Design review of an antibody Fv against acylphosphatase

The surface covered by this antibody Fv spans two helices, neighbouring loops and a short stretch of strand on acylphosphatase from Roseobacter sp. All structures and binding outcomes here were computed, and none was measured.

Target sequence: MTASITLTGVLGPAPMLPWIEGHAAKLGIRMRVISASQTCIRFEATGAEEMLQALTLGCSLGPHGVWVETADLTTL

Starting Fv: VH: QVQLVQSGGGVVQPGRSLKLSCLASGYTFSISLMNWVKQRPGRGLEWIGRIFVFFDEIHYNQDFKDRFTISRDKSKNTLYLQMNSLRPEDTAVYYCARLFRRILEDWGQGTLVTVSS VL: DIQMTQSPSTLSASVGDRVTITCKASENINSLLSWYQQKPGKAPKLLIYGASSLQTGVPSRFSGSGSGTDFTLTISSLQPDDFATYYCGQTYSEPYTFGQGTKVEVK

A model of the two together, with the target as the first chain:
């Protein structure tokens, strides 16, 4: 299953992107960053549906110093 | 419909241990953020910590980190609170609660723990 | 840690009164503030989330306002079922913290 995941908020791409990649790896998710800014990160992710939902939930918390306002998962 | 059914409380002597349970239903427990919250008699609410169930990733309130351990069993849809070296000030009602979209939305009925000689 | 301060601690009111409870955060929490109602022997019940959004099943006489550090819960016309203790709580930053509570009791 392939999905687009969009995060909005006050994001620090430097700590946020490695955090996302680390959790995706633990879930067996293959991902590709589409765009990343201080307010929006978009990436495509391929994996089992339950694992994609877990990643999206985890992203809503993020690492220290990141505030995620929205985290949306859209199936492609 | 989300339900959190708690058990495992009681009266215990100081220095003893107790393990509380919180049985979850009506949602996918394995991909949830679960919390424990303490309420002393006549006092407000204190957050103990939370677990991201899937990753077994736990964050504690520093005031509880030394003596309390959060755990879960995904196959039983059950969240646990292990409380060690209990003191009279641990006398309280303990709630489990589900964090959903940054909101402590769903709460268990509470479990009374009484620590006295 | 973010401290949450409620006012007043106790409030005596009659049915039909307009009741206002305030909650102040020690630092900016955006709008990640919830209001809870608790009756004796019961768990907290979510009333308001996101500072101003009404939880499903909660009567429209309850409303919330504010952002940043200053928040208000209002009951427009107090009903008998509304005599309870009210808490604010923030989930902006760990540790999550709560106000000390406001008891609304019969005048």
């Amino acid at each position: 299953m392939t999905a687009s995941i969009t995060l909005t908020g006050v994001l620090g791409p430097a700590p946020m992107l490695p955090w996302i990649e680390g959790h995706a790896a633990k879930l067996g998710i293959r991902m590709r960053v589409i765009s990343a800014s201080q307010t929006c990160i978009r990436f495509e992710a391929t994996g089992a549906e339950e694992m994609l939902q877990a990643l999206t939930l985890g992203c809503s918390l993020g690492p220290h110093g990141v505030w995620v306002e929205t985290a949306d998962l859209t199936t492609l | 419909q989300v339900q959190l059914v708690q058990s495992g409380g009681g009266v215990v002597q100081p220095g003893r241990s107790l393990k509380l349970s919180c049985l979850a239903s009506g949602y996918t427990f394995s991909i949830s953020l679960m919390n424990w919250v303490k309420q002393r008699p006549g006092r407000g609410l204190e957050w103990i910590g939370r677990i991201f169930v899937f990753f077994d990733e736990i964050h504690y309130n520093q005031d509880f980190k030394d003596r309390f351990t959060i755990s879960r069993d995904k196959s039983k849809n059950t969240l646990y609170l292990q409380m060690n070296s209990l003191r009279p000030e641990d006398t309280a009602v303990y709630y489990c609660a589900r964090l959903f979209r940054r909101i402590l939305e769903d709460w268990g009925q509470g479990t009374l723990v009484t620590v006295s000689s | 840690d973010i401290q949450m301060t409620q006012s007043p601690s106790t409030l005596s009111a009659s049915v039909g009164d307009r009741v206002t409870i305030t909650c102040k955060a020690s630092e900016n929490i955006n709008s990640l503030l919830s209001w809870y109602q608790q009756k004796p022997g019961k768990a907290p019940k979510l009333l308001i989330y996101g500072a101003s959004s009404l939880q499903t099943g909660v009567p429209s006489r309850f409303s919330g306002s504010g952002s940043g550090t200053d928040f208000t819960l209002t009951i427009s016309s107090l009903q008998p079922d509304d005599f309870a203790t009210y808490y604010c709580g923030q989930t902006y930053s760990e540790p999550y913290t709560f106000g000390q509570g406001t008891k609304v009791e019969v005048k």

Binder residues carry H: or L: for the heavy or light chain, and target residues have no prefix. Numbering is sequential along each chain. Each design was built on the baseline, the best design up to that point.

The first edit was H:F55L in CDR-H2. The starting Fv had no reliable placement, so the phenylalanine's contacts were unknown. Once the edit was introduced, the Fv became a tighter predicted binder and the new baseline. The leucine lay against L27, where a smaller aliphatic side chain may have fitted more easily than a ring.

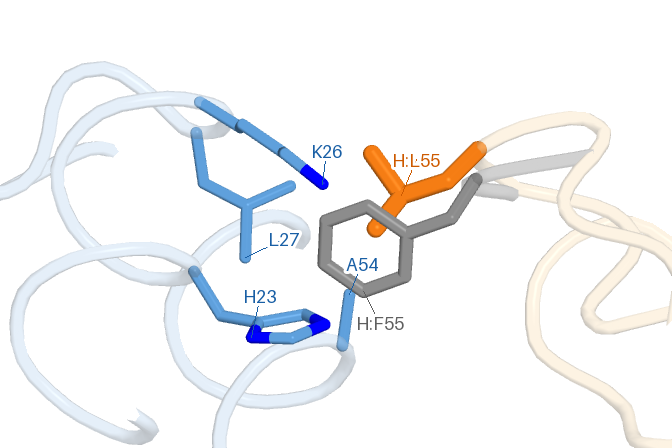
H:F55L near H23, K26, L27 and A54, with the old side chain gray, the new one orange and target residues blue. In every panel, a dashed line is a polar contact in that particular model; the description keeps to bonds found in a majority of the models.

The next design combined H:L33W, H:F52T, L:Y92W and L:Y96M. H:L33 had touched L57 and L61, H:F52 had covered A54, L57 and G58, L:Y92 had met W67, and L:Y96 had grazed L61. When these edits entered the baseline, predicted binding declined sharply. No dependable pose remained, perhaps because the packing around L57 was disturbed.

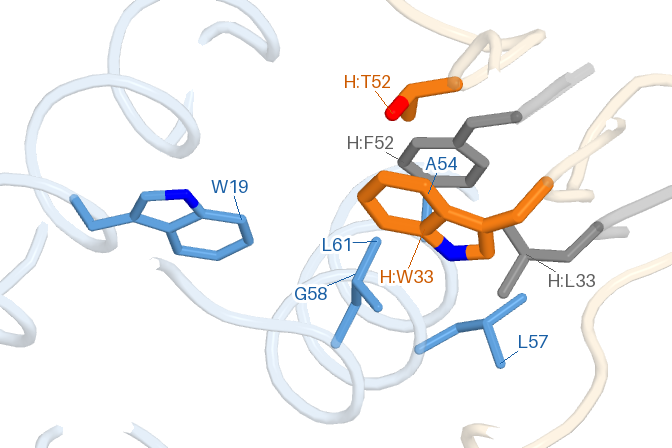
H:L33W and H:F52T near A54, L57, G58 and L61.

H:L55F and H:E57N changed the L27 contact and a salt bridge to K26, alongside L:S53K, off the interface, and L:Y96F, at the edge of L61. Carrying these, the Fv was predicted to bind far more weakly than the baseline. It could not be placed reliably, and losing the charge pair may have contributed.

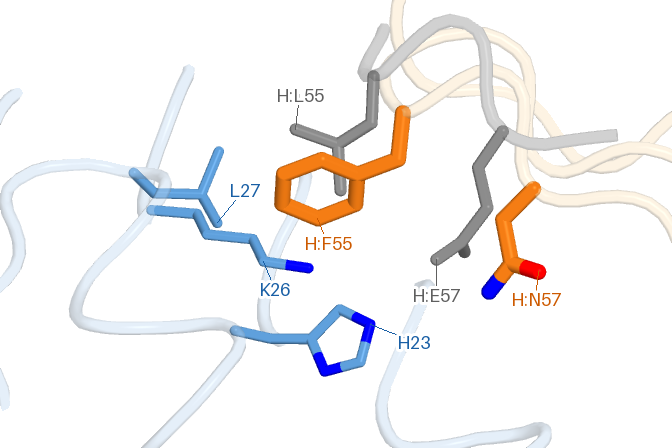
H:L55F and H:E57N near H23, K26 and L27.

H:I31V shortened a side chain resting on E50, Q53 and A54, while H:I58E changed one with no lasting contact. Relative to the baseline, the pair was predicted to bind far worse. No settled pose was available to explain why.

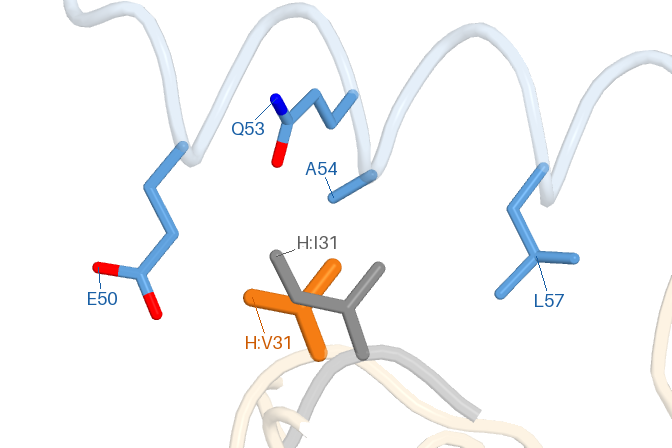
H:I31V near E50, Q53, A54 and L57.

H:E57M, L:L32D, L:S93A and L:Y96F replaced, respectively, the K26 salt bridge, a contact with W67 and glancing contacts with H64 and L61. Predicted binding went down steeply. The placement became uncertain, possibly because K26 lost its partner while a charge arrived beside the W67 ring.

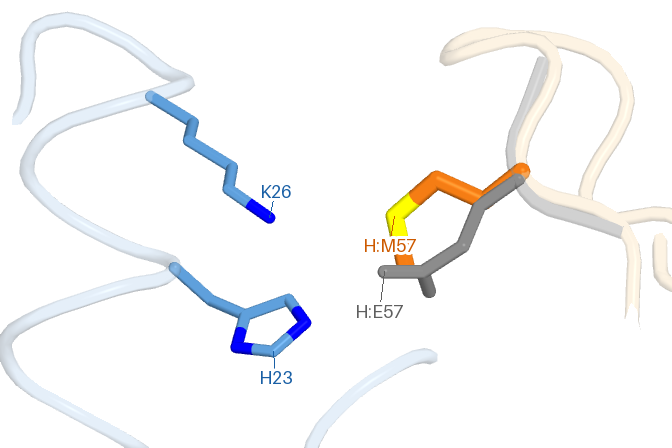
H:E57M laid onto the earlier design's pose, near H23 and K26.

Next came H:R50K, H:F54H, L:N30D and L:L32A. H:R50 had brushed L61, H:F54 had lain against L27, M51 and A54, and both light-chain residues had reached W67, the asparagine only faintly. With the edits in place, the Fv became a weaker predicted binder. The histidine kept only A54, the lysine still brushed L61, the aspartate grazed G65 and the alanine retained W67. H:R102 gained W67 and shifted a backbone hydrogen bond from S60 to G62. Reduced hydrophobic cover of the helices was a plausible cost.

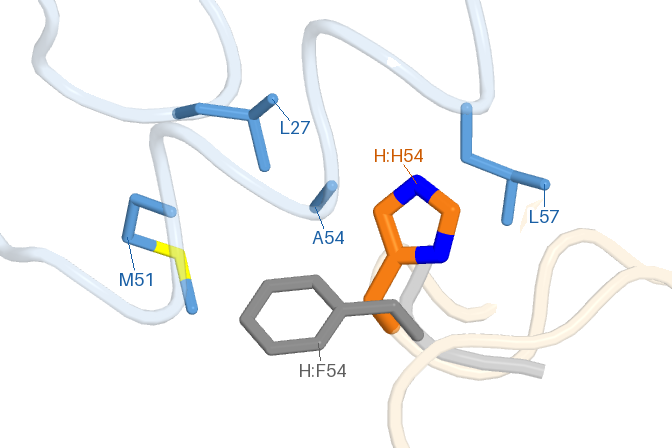
H:F54H near L27, M51, A54 and L57.

H:S32D, H:F52L, H:E57R and H:R102N altered two neighbours of L57, the partner of K26, and an arginine hydrogen-bonded to the backbone of S60 and L61. When they were introduced, modelled binding declined greatly. No trustworthy pose emerged. Arginine may have repelled K26, and asparagine may have been too short to reach the backbone.

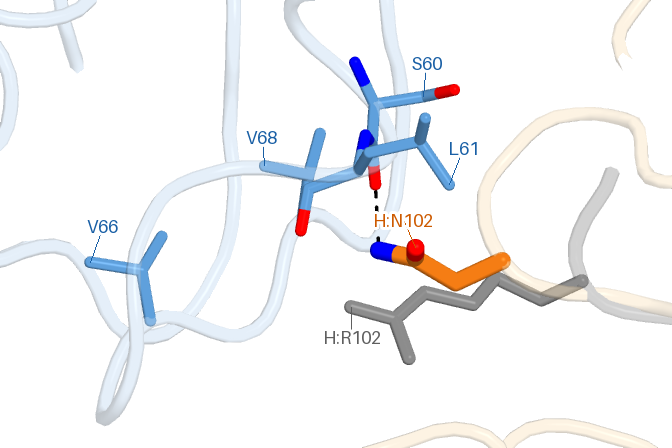
H:R102N near S60, L61, V66 and V68.

H:F52D and H:L55F changed residues covering A54, L57, G58 and L27, while L:S31K and L:T91N changed two without stable contacts. Carrying all four, the Fv was expected to bind more weakly than the baseline. H:F55 still met L27 and H:I31 gained L57, but the other three new residues made no lasting contact. The lost packing at H:52 was a likely contributor.

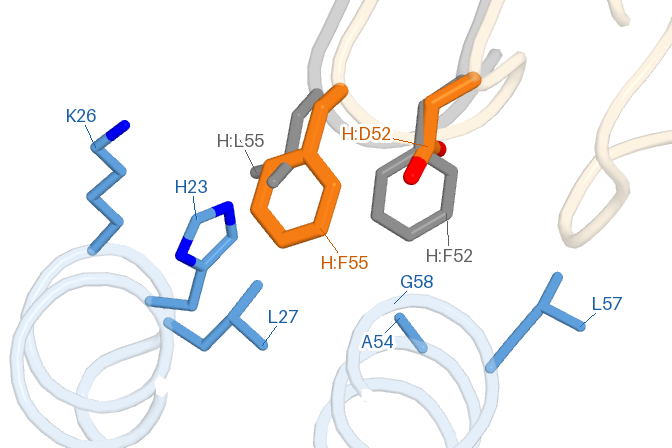
H:L55F and H:F52D near L27, A54, L57 and G58.

H:F54L, H:R102N, L:L32Q and L:Y96I replaced the ring on L27, M51 and A54, the backbone-binding arginine, a W67 contact and a faint L61 contact. Relative to the baseline, this design was predicted to bind much worse. It had no reliable pose, and no single edit could be blamed.

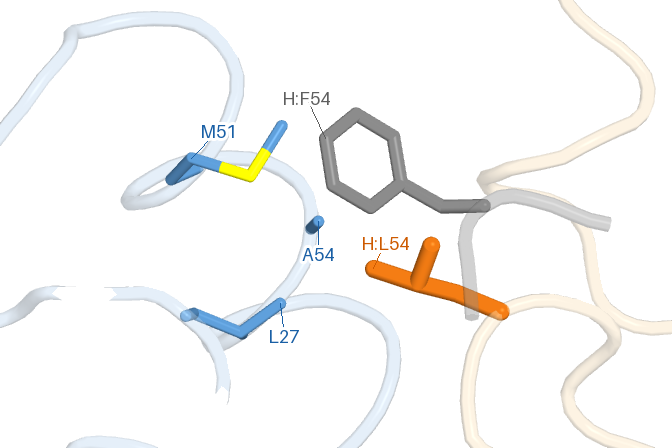
H:F54L near L27, M51 and A54.

H:I31V was then tried alone, trimming the isoleucine on E50, Q53 and A54. Predicted binding went down. The pose became uncertain, suggesting that this baseline depended on one methyl group's worth of packing. The larger drop seen earlier implied an added cost from H:I58E.

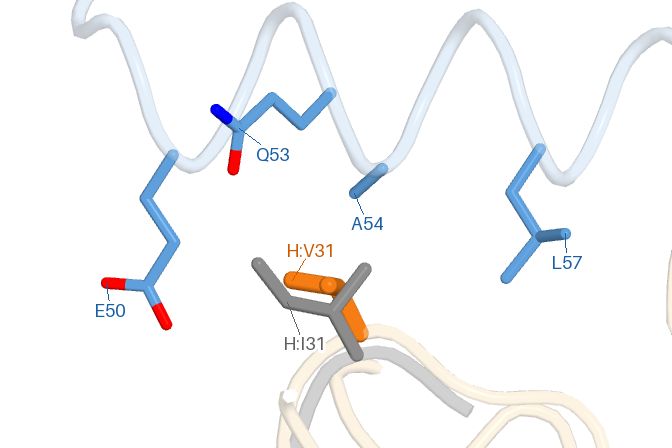
H:I31V beside E50, Q53, A54 and L57.

H:F52K and H:E57N replaced the ring over A54, L57 and G58 and the partner of K26, together with H:I58E and H:R101I at positions lacking steady contacts. Once these were introduced, the Fv became a far weaker predicted binder. It had no settled placement, possibly from losing packing and the salt bridge together.

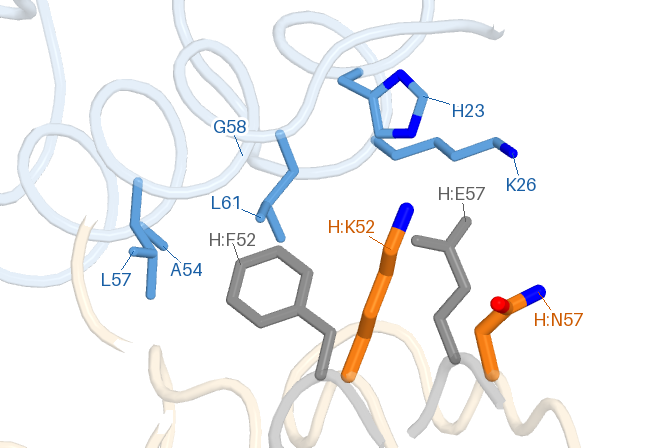
H:F52K and H:E57N near H23, K26, A54 and L57.

L:L32A and L:Y92L reduced two side chains that both rested on W67. When they entered the baseline, which still held only H:F55L, predicted binding improved greatly, and both were kept. Each retained W67, and H:R102 now reached it too. The smaller residues may have let the tryptophan settle closer to CDR-H3.

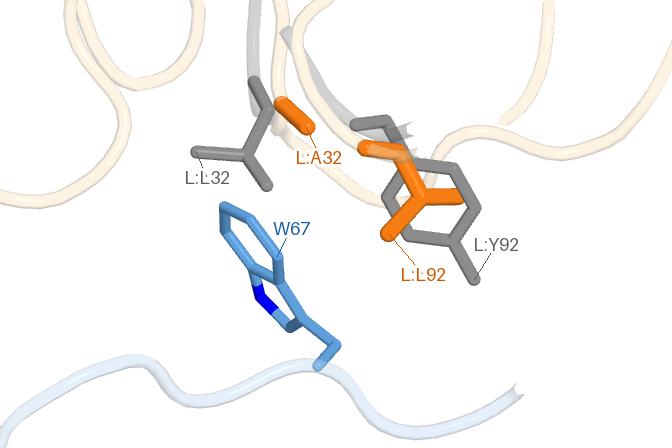
L:Y92L and L:L32A around W67.

H:F52E, H:L99D, H:R102K and L:N30Y followed. H:F52 had covered H23, A54, L57 and G58, while H:L99 had grazed L61 and L:N30 had grazed W67. H:R102 had bonded to the backbone of S60, L61 and V66 and leaned on L61 and W67. Carrying these edits, the Fv was predicted to bind more strongly and became the baseline. The glutamate hydrogen-bonded to H23, taking over from H:E57, and touched L61. The lysine kept all the arginine's contacts but S60, the tyrosine reached V10, and the aspartate had no steady partner. H:R50, H:E57 and H:F100 gained packing on L61, K26 and L57, respectively. The gain may have come from this broader coverage, though no edit was isolated.

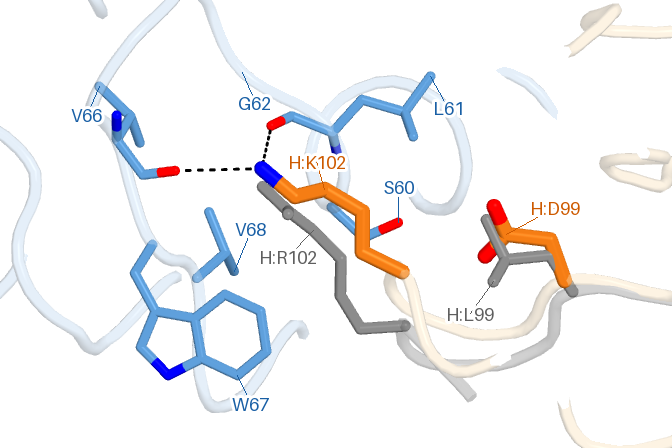
H:R102K and H:L99D near S60, L61, V66 and W67.

H:I31V was applied to this baseline, where the isoleucine still met E50, Q53 and A54. Relative to the baseline, it was predicted to bind about the same and was not kept. Valine held all three contacts, although H:K102 lost its V66 bond. The remodelled interface seemed less dependent on the extra methyl.

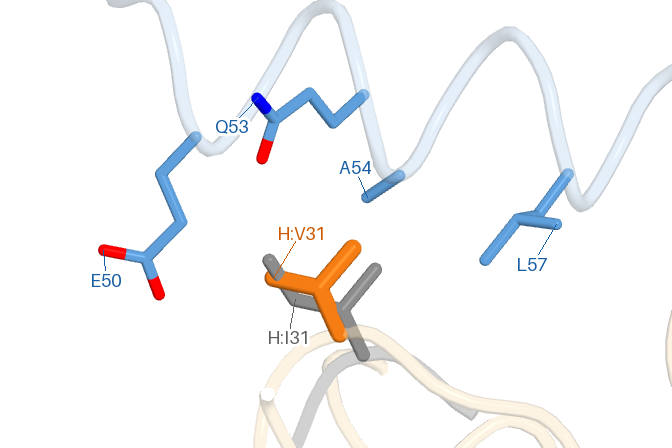
H:I31V with E50, Q53, A54 and L57.

L:L92F replaced a leucine lying against G65 and W67. Predicted binding stayed about level, and the baseline stood. Phenylalanine kept both contacts and L:S31 gained W67, while H:K102 lost W67 and its V66 bond, changes that may have offset each other.

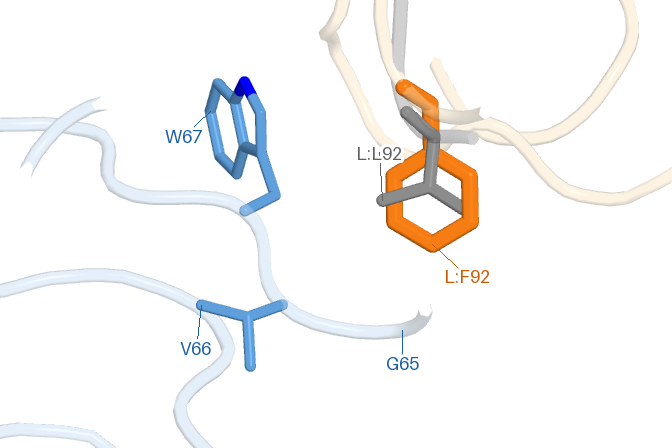
L:L92F near G65, V66 and W67.

Another design combined H:S30N, H:I31N, H:R101I and L:Y30I. H:S30 had brushed E50, H:I31 had covered E50, Q53 and A54, H:R101 had touched S60 and bonded to the E69 backbone, and L:Y30 had met V10. Once the edits were made, the Fv became a weaker predicted binder. Neither asparagine held E50, while H:I101 met S60 and V68, and L:I30 met V10 and W67. Poorer packing by a polar residue at H:31 may have outweighed the new contacts.

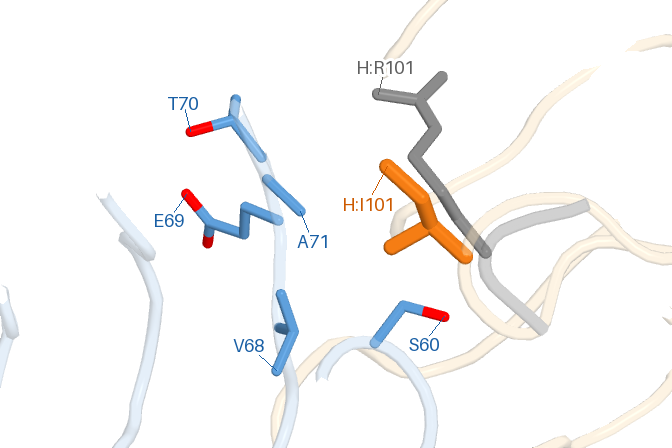
H:R101I near S60, V68, E69 and T70.

H:I31V and H:R101L revisited those contacts with E50, Q53, A54, S60 and E69, joined by L:S31K, at a serine grazing W67, and L:L92F, at the leucine on G65 and W67. When all four were introduced, predicted binding improved, making this the baseline. Valine kept its three contacts, and leucine lay on S60 and T70 without the E69 bond. L:K31, L:F92 and now L:Y30 pressed against W67, which H:K102 released. Since H:I31V and L:L92F had each been neutral on this baseline, the gain probably came from the other two edits or from the combination.

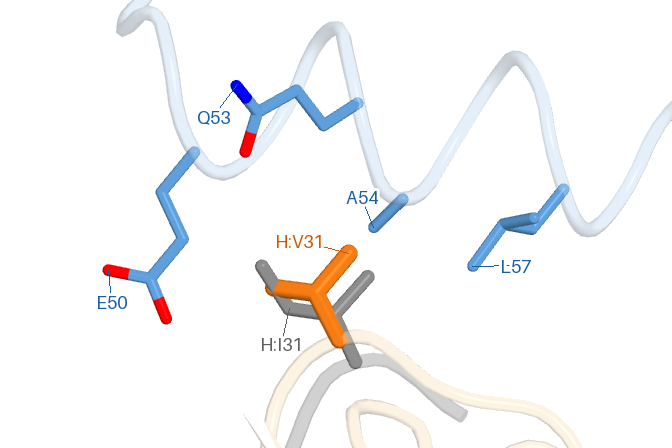
H:I31V alongside E50, Q53, A54 and L57.

H:V31M, H:S32T, L:Y30M and L:K31Q changed the valine on E50, Q53 and A54, a serine grazing L57, the tyrosine on V10 and W67, and the lysine on W67. Carrying these, the Fv was predicted to bind far more weakly than the baseline. No reliable pose remained, perhaps through crowding at the helix or looser packing around W67.

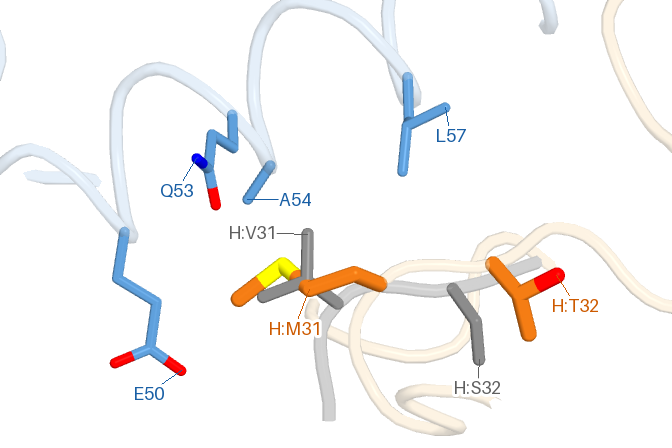
H:V31M and H:S32T near E50, Q53, A54 and L57.

The best design carried H:I31V, H:F52E, H:F55L, H:L99D, H:R101L, H:R102K, L:N30Y, L:S31K, L:L32A and L:Y92F. It had a confidently modelled interface and was predicted to bind far better than the start.

Final Fv: VH: QVQLVQSGGGVVQPGRSLKLSCLASGYTFSVSLMNWVKQRPGRGLEWIGRIEVFLDEIHYNQDFKDRFTISRDKSKNTLYLQMNSLRPEDTAVYYCARDFLKILEDWGQGTLVTVSS VL: DIQMTQSPSTLSASVGDRVTITCKASENIYKALSWYQQKPGKAPKLLIYGASSLQTGVPSRFSGSGSGTDFTLTISSLQPDDFATYYCGQTFSEPYTFGQGTKVEVK

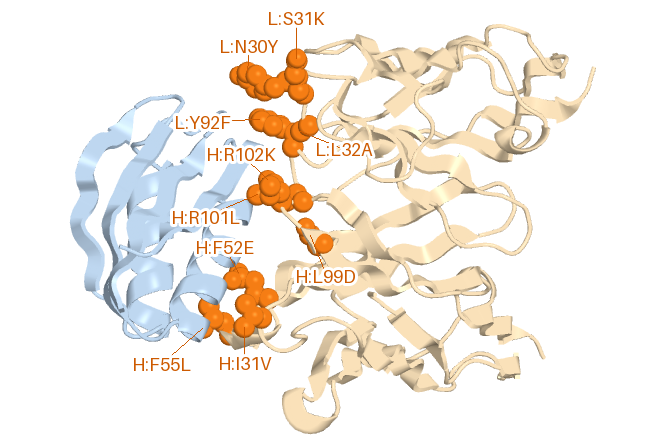
The final complex, with the target pale blue, the binder pale orange and side chains that differ from the start as orange spheres.

On the helices, the predictions favored hydrophobic cover: valine or isoleucine at H:31 against E50, Q53 and A54, H:L33 and H:F100 on L57, H:F54 on A54, and H:L55 on H23, K26 and L27. H:L101 extended that cover across S60 and T70. The favored polar contacts were H:E57 with K26, H:E52 with H23, and a long basic residue at H:102 reaching the backbone of L61 and V66. Around W67, the preferred arrangement was a small L:A32, leucine or phenylalanine at L:92, the long side chain of L:K31, and L:Y30 bridging to V10.

Designs fared worse in the predictions when they removed the acid facing K26, replaced H:F54, shortened H:102 to asparagine, or put polar residues at H:31 or L:32. Most of these preferences came from grouped edits, and H:I31V showed that the same edit could be costly on one baseline and tolerated on another.